The target is an HTH arsR-type domain-containing protein from bacteria.

Target sequence: MSPRKCVNLESSESTPVPDRSQDDAELARLAWAIAHPARVRILRLLLAQEACVCGDLVSQLDLAQSTVSQHLKILKESGLVVGEIDGVKTCYGVNPAALRRLRVLIAEF

Starting nanobody, numbered sequentially along the chain: DVQLVESGGGLVQAGGSLRLSCAASGFKFVIYAMYWGRQAPGKGREWVSGINRKGTKTAYASSVKGRFTISRDNAKNTLYLQMNNLKPEDTALYYCARGKGSFSLSSLSAMGHWGQGTQVTVSS

All structures and changes in binding described here are computed predictions, not measurements.

The first variant, I31F in the nanobody's CDR1, weakens the modelled interaction. Ile31 forms a backbone-to-backbone hydrogen bond with target Cys52 and rests against both that loop residue and Gly93, on a target strand. With phenylalanine, no reliable complex is predicted. The ring may be too large for a spot where the two backbones approach so closely.

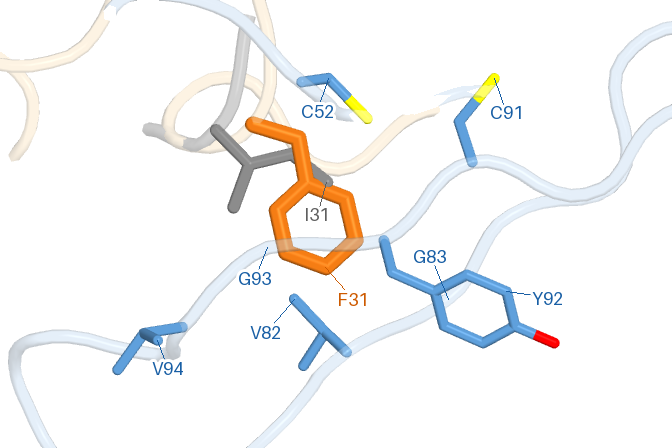
I31F beside target Cys52, Val82 and Gly93, with the old side chain gray, the new one orange and target residues blue. Each close-up shows one of several predicted models, with close polar atoms joined by dashes; the text follows the consensus of the predictions, so the two can differ.

With R53Q, in CDR2, the modelled interaction gets weaker. Binder Arg53 hydrogen bonds to the backbone of target Leu47 and Gln49, pairs its own backbone with that of Glu50, and lies against Glu50 and Ala51. The glutamine variant cannot be placed with confidence. Shorter and uncharged, glutamine probably cannot reproduce the hydrogen bonds made at arginine's tip.

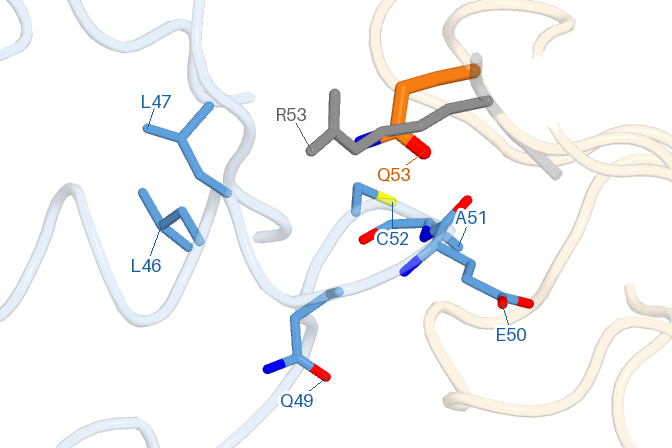
R53Q near target Leu47, Gln49, Glu50 and Ala51.

F27N, in CDR1, lowers the predicted binding strength. Phe27 only grazes target Glu84, so its contacts do little to explain why the asparagine variant lacks a well-defined binding mode. The ring may support the shape of CDR1 itself.

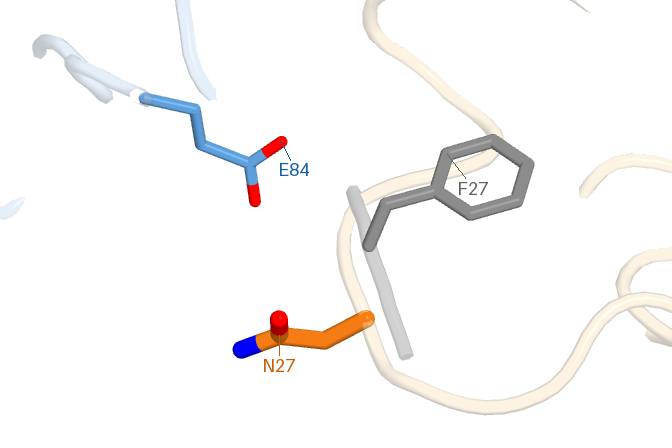
F27N laid onto the starting design's pose, with target Glu84.

The substitution R53P gives a weaker modelled interaction, and the binder's placement becomes uncertain. Proline has no side-chain donors to replace arginine's bonds to target Leu47 and Gln49. It also lacks an amide hydrogen and restricts the main chain, which could disturb the backbone pairing with target Glu50.

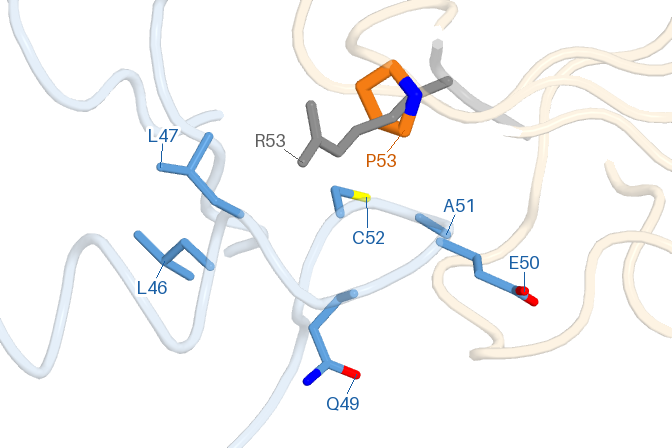
R53P alongside target Leu47 and Gln49 through Cys52.

Y32S, in CDR1, makes the modelled interaction weaker. Tyr32 leans on target Cys52 and hydrogen bonds to Glu84, linking a target loop with a strand. Serine keeps a hydroxyl but is probably too short to do either job, and the prediction settles on no dependable arrangement.

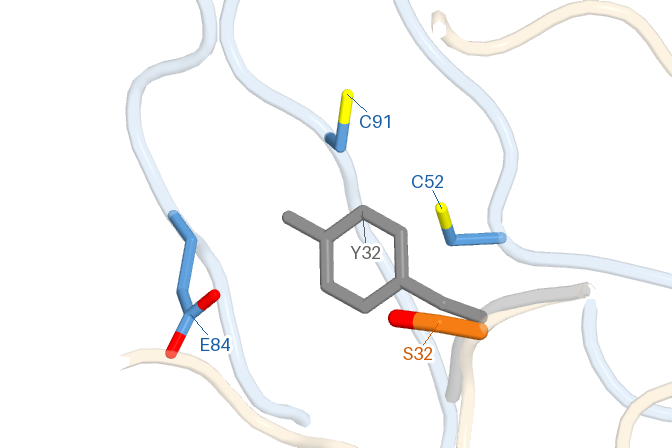
Y32S laid onto the starting pose, with target Cys52, Glu84 and Cys91.

In CDR3, G101V weakens predicted binding. Gly101 makes only glancing contact with target Cys52 and Cys54, and the valine variant has no convincing fit. Sparse contact need not mean spare room: glycine may permit a close approach, or a loop conformation that other residues disfavor.

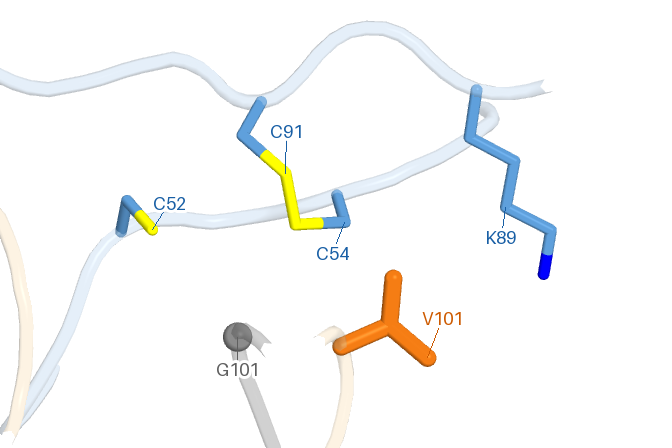
G101V superimposed on the starting pose, near target Cys52, Cys54 and Cys91.

G101W also leaves the modelled interaction weaker. The light contact with the two target cysteines again gives way to an uncertain complex. That both a branched and an aromatic side chain fare poorly suggests a need for glycine's small size or flexibility.

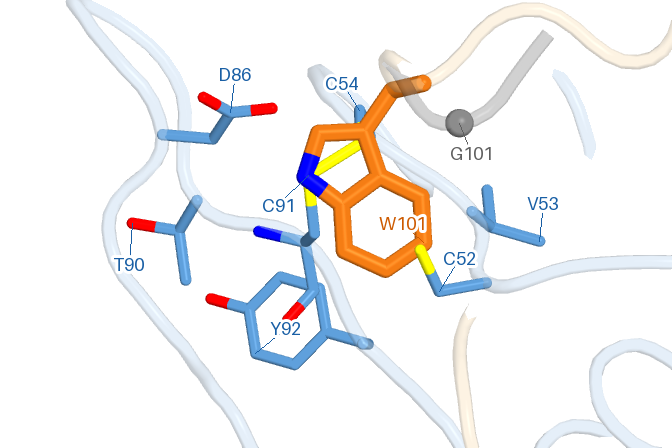
G101W superimposed on the starting pose, near target Cys52, Cys54, Asp86 and Cys91.

With F103W, further along CDR3, predicted binding declines. Phe103 sits against target Gln49 and Val53, whereas the tryptophan variant yields no trustworthy structure of the complex. The larger ring system may be hard to accommodate beside this stretch of the target.

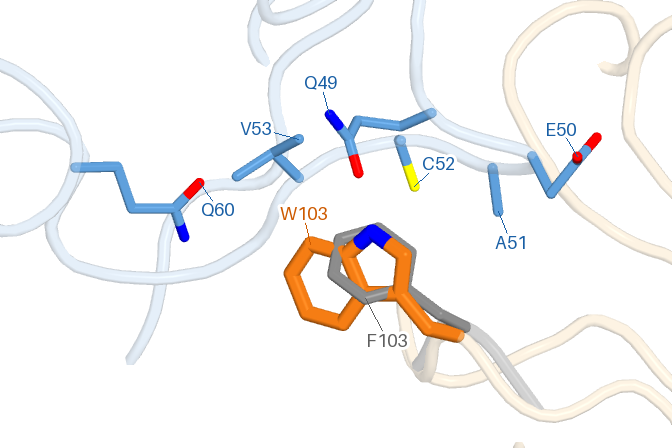
F103W laid onto the starting pose, with target Gln49 through Val53 and Gln60.

F103L strengthens the modelled interaction, and this variant replaces the starting design as the running best. Leucine gives up the ring's contacts with target Gln49 and Val53 and makes no lasting ones of its own, so the contacts do not explain the gain. Taken with the tryptophan result, it suggests that less bulk here lets the neighboring residues settle more comfortably.

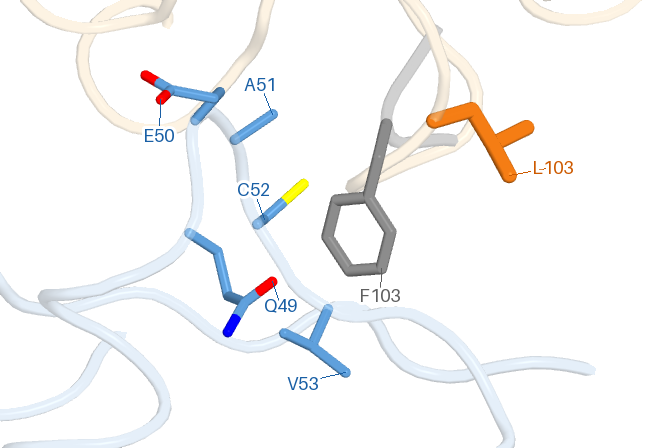
F103L beside target Gln49 through Val53.

Adding Y32W makes the modelled interaction stronger, and the running best now carries Y32W/F103L. Like tyrosine, Trp32 touches target Cys52 and hydrogen bonds to Glu84, but it also reaches the strand residues Asp86 and Cys91. The indole probably suits this site because it covers more surface while still offering a donor, its ring NH, to an acidic partner.

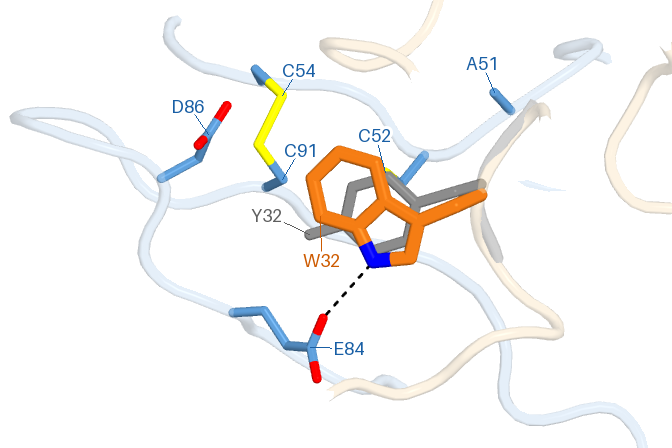
Y32W among target Cys52, Cys54, Glu84, Asp86 and Cys91.

W32M makes the modelled interaction far weaker than that of the running best. Methionine touches target Cys52 and Glu84 but loses the hydrogen bond and the contacts with Asp86 and Cys91. CDR3 contacts shift too: binder Arg98 trades its salt bridge with target Asp86 for one with Glu84 and bonds to the backbone of Ile85, while binder Lys100 comes against Asp86. These new contacts apparently cannot make up for a broad ring bearing a donor.

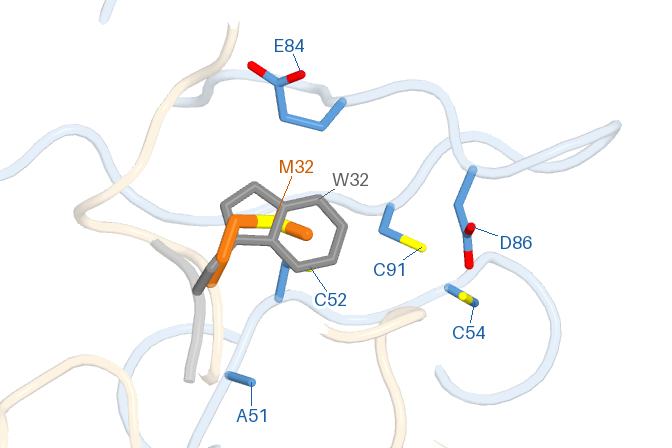
W32M with target Cys52, Glu84, Asp86 and Cys91.

R98K, in CDR3, sharply weakens predicted binding. In the running best, Arg98 forms a salt bridge with target Asp86; with lysine, the binder finds no reliable position. Since the charge is unchanged, arginine's reach or its flat array of hydrogen bond donors is probably what matters.

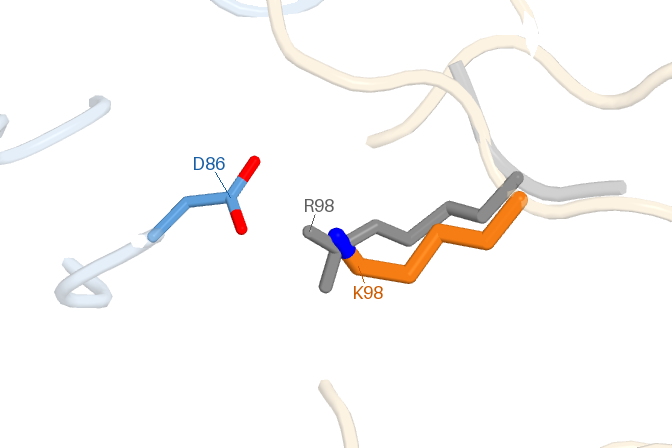
R98K and target Asp86.

The modelled interaction becomes much weaker with R53L, and no clear binding mode emerges. Leucine might imitate the hydrocarbon stem of arginine against target Glu50 and Ala51, but its side chain cannot hydrogen bond to the backbone of Leu47 or Gln49. Hydrophobic bulk seems a poor match for this polar site.

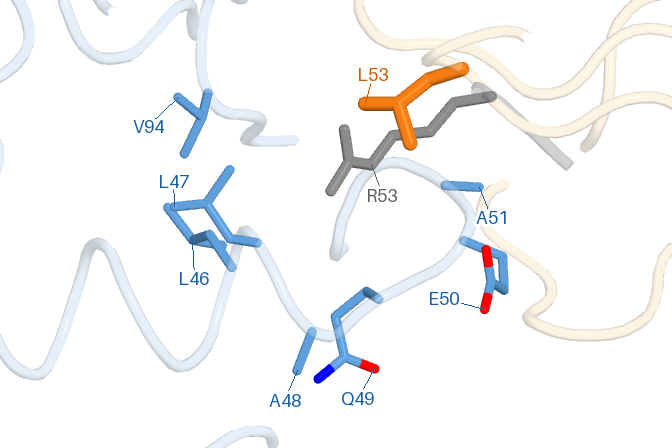
R53L beside target Leu46 through Ala51 and Val94.

S102G, in CDR3, reduces the strength of the modelled interaction. In the running best, Ser102 hydrogen bonds to target Gln49 and pairs its backbone with that of Cys52. Glycine keeps neither bond and merely brushes Ala51, perhaps because the loop grows more flexible as well as losing a hydroxyl. Elsewhere, binder His113 gains a hydrogen bond to target Asp86, and binder Ile31 loses contact with target Val82.

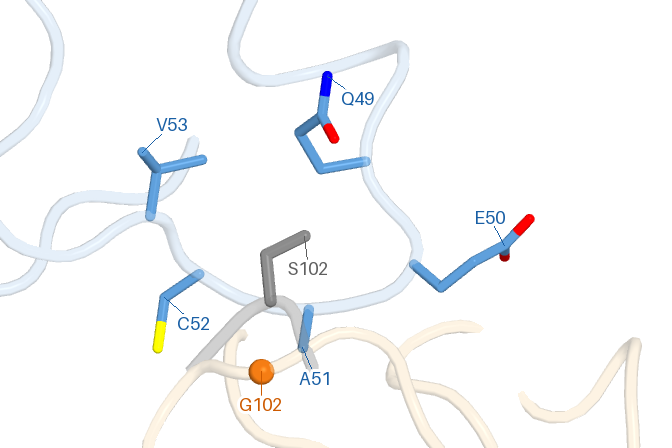
S102G next to target Gln49, Ala51 and Cys52.

I31L weakens the modelled interaction greatly. Leucine retains the backbone bond to target Cys52 and touches the same residues as isoleucine, namely Cys52, Val82 and Gly93, so the contacts leave the loss unexplained. Together with the phenylalanine result, it hints that the site is sensitive to shape and prefers isoleucine's branch close to the backbone.

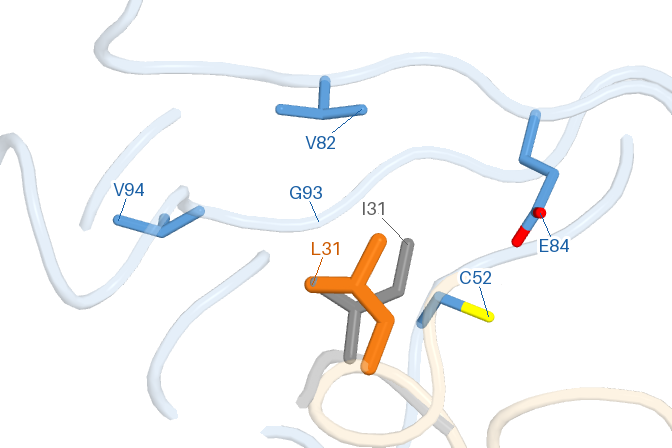
I31L against target Cys52, Val82 and Gly93.

A33F, in CDR1, brings a large drop in predicted binding. Ala33 lies just within reach of target Glu50 and Ala51, and the phenylalanine variant cannot be positioned with any certainty. A ring in place of the methyl group probably crowds the target loop that CDR2 holds.

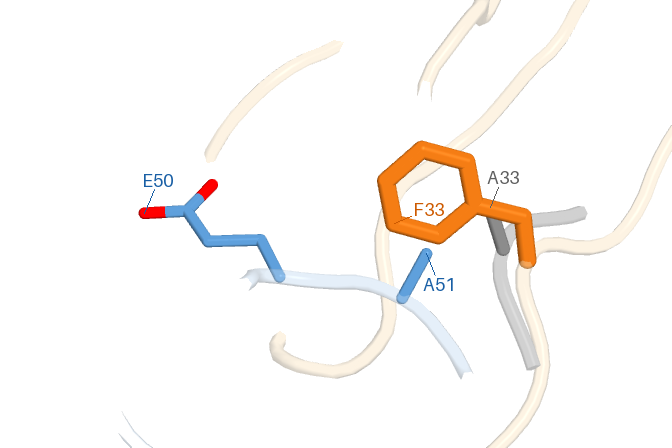
A33F near target Glu50 and Ala51.

With R53A, the modelled interaction is weaker. Alanine preserves the backbone pairing with target Glu50 but loses the hydrogen bonds to Leu47 and Gln49 and the packing against Glu50 and Ala51. This separates the position's two roles: the main-chain bond can survive without arginine, while the other contacts appear to need its side chain.

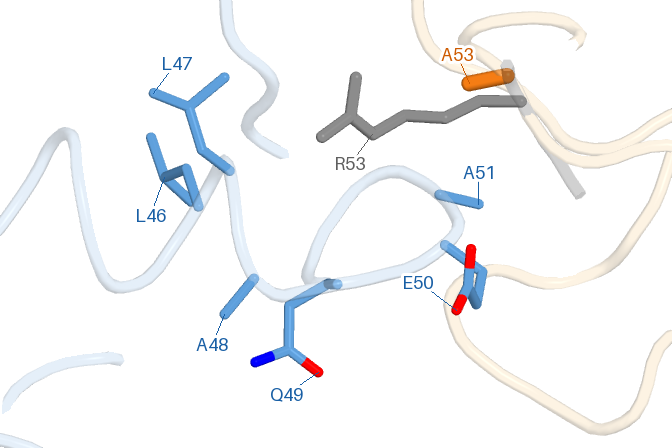
R53A alongside target Leu46 through Ala51.

R53T leaves the modelled interaction far weaker. The predicted complex is too uncertain to show whether any of arginine's contacts with target Leu47, Gln49, Glu50 or Ala51 persist. Threonine and leucine both cost more than alanine in the same background, so a branched side chain may obstruct the backbone pairing in addition to lacking arginine's reach.

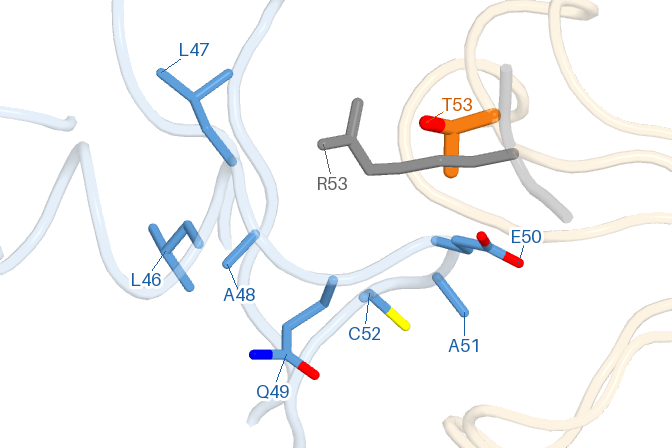
R53T near target Leu47, Gln49, Glu50 and Ala51.

K28T, in CDR1, gives a stronger modelled interaction and joins the running best. Lys28 rests against target Val82 and Glu84 and makes a backbone hydrogen bond to Glu84. Threonine no longer packs against Glu84, but it keeps the Val82 contact and the backbone bond and adds another hydrogen bond to Glu84. A short, well-placed hydroxyl seems to serve this acidic residue better than a long, flexible side chain of opposite charge.

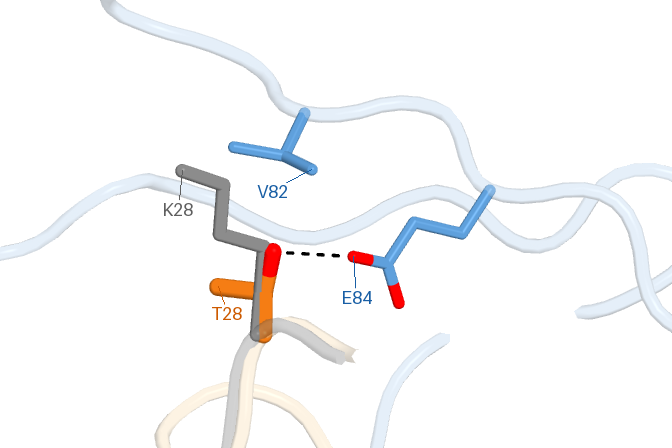
K28T beside target Val82 and Glu84.

The best design overall carries K28T/Y32W/F103L. Its modelled interaction is far stronger than that of the starting nanobody, and its interface is predicted with confidence.

Final sequence: DVQLVESGGGLVQAGGSLRLSCAASGFTFVIWAMYWGRQAPGKGREWVSGINRKGTKTAYASSVKGRFTISRDNAKNTLYLQMNNLKPEDTALYYCARGKGSLSLSSLSAMGHWGQGTQVTVSS

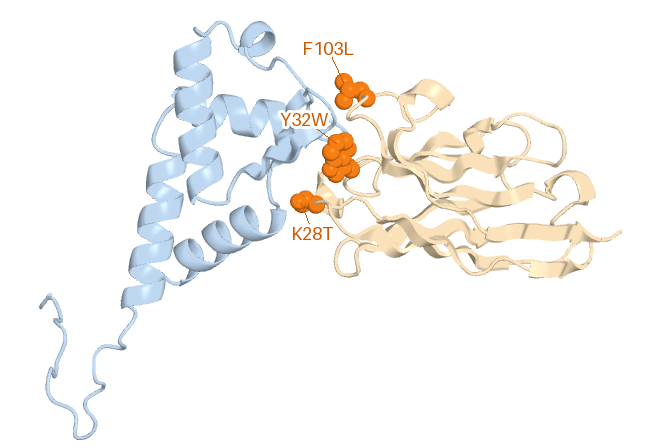
The whole final complex, with the target pale blue, the binder pale orange and the side chains of K28T/Y32W/F103L as orange spheres.

Against this target, the predictions favor a CDR1 that spans the Cys52 loop and the nearby strands. Binder position 28 does best with a short hydrogen bonding side chain for target Glu84, while Val30 supplies a nonpolar contact with target Pro96. Position 31 prefers isoleucine, fitted against target Cys52, Val82 and Gly93 with its backbone bonded to Cys52. Position 32 favors a broad aromatic donor: in the final design, tryptophan covers target Cys52, Cys54, Asp86 and Cys91 and bonds to Glu84.

Around this center, the favored contacts are polar. Binder Arg53 engages the target backbone at Leu47, Gln49 and Glu50, binder Asn52 and Lys57 hold target Glu50 through a hydrogen bond and a salt bridge, and binder Arg98 pairs with target Asp86. The predictions also favor keeping the binder's Phe27 and Ser102, although neither is among the main contacts of the final complex. They disfavor added bulk at binder positions 33 and 101, and prefer leucine to the aromatic rings tried at 103. Even conservative replacements, such as leucine for Ile31 or lysine for Arg98, carry a large predicted cost.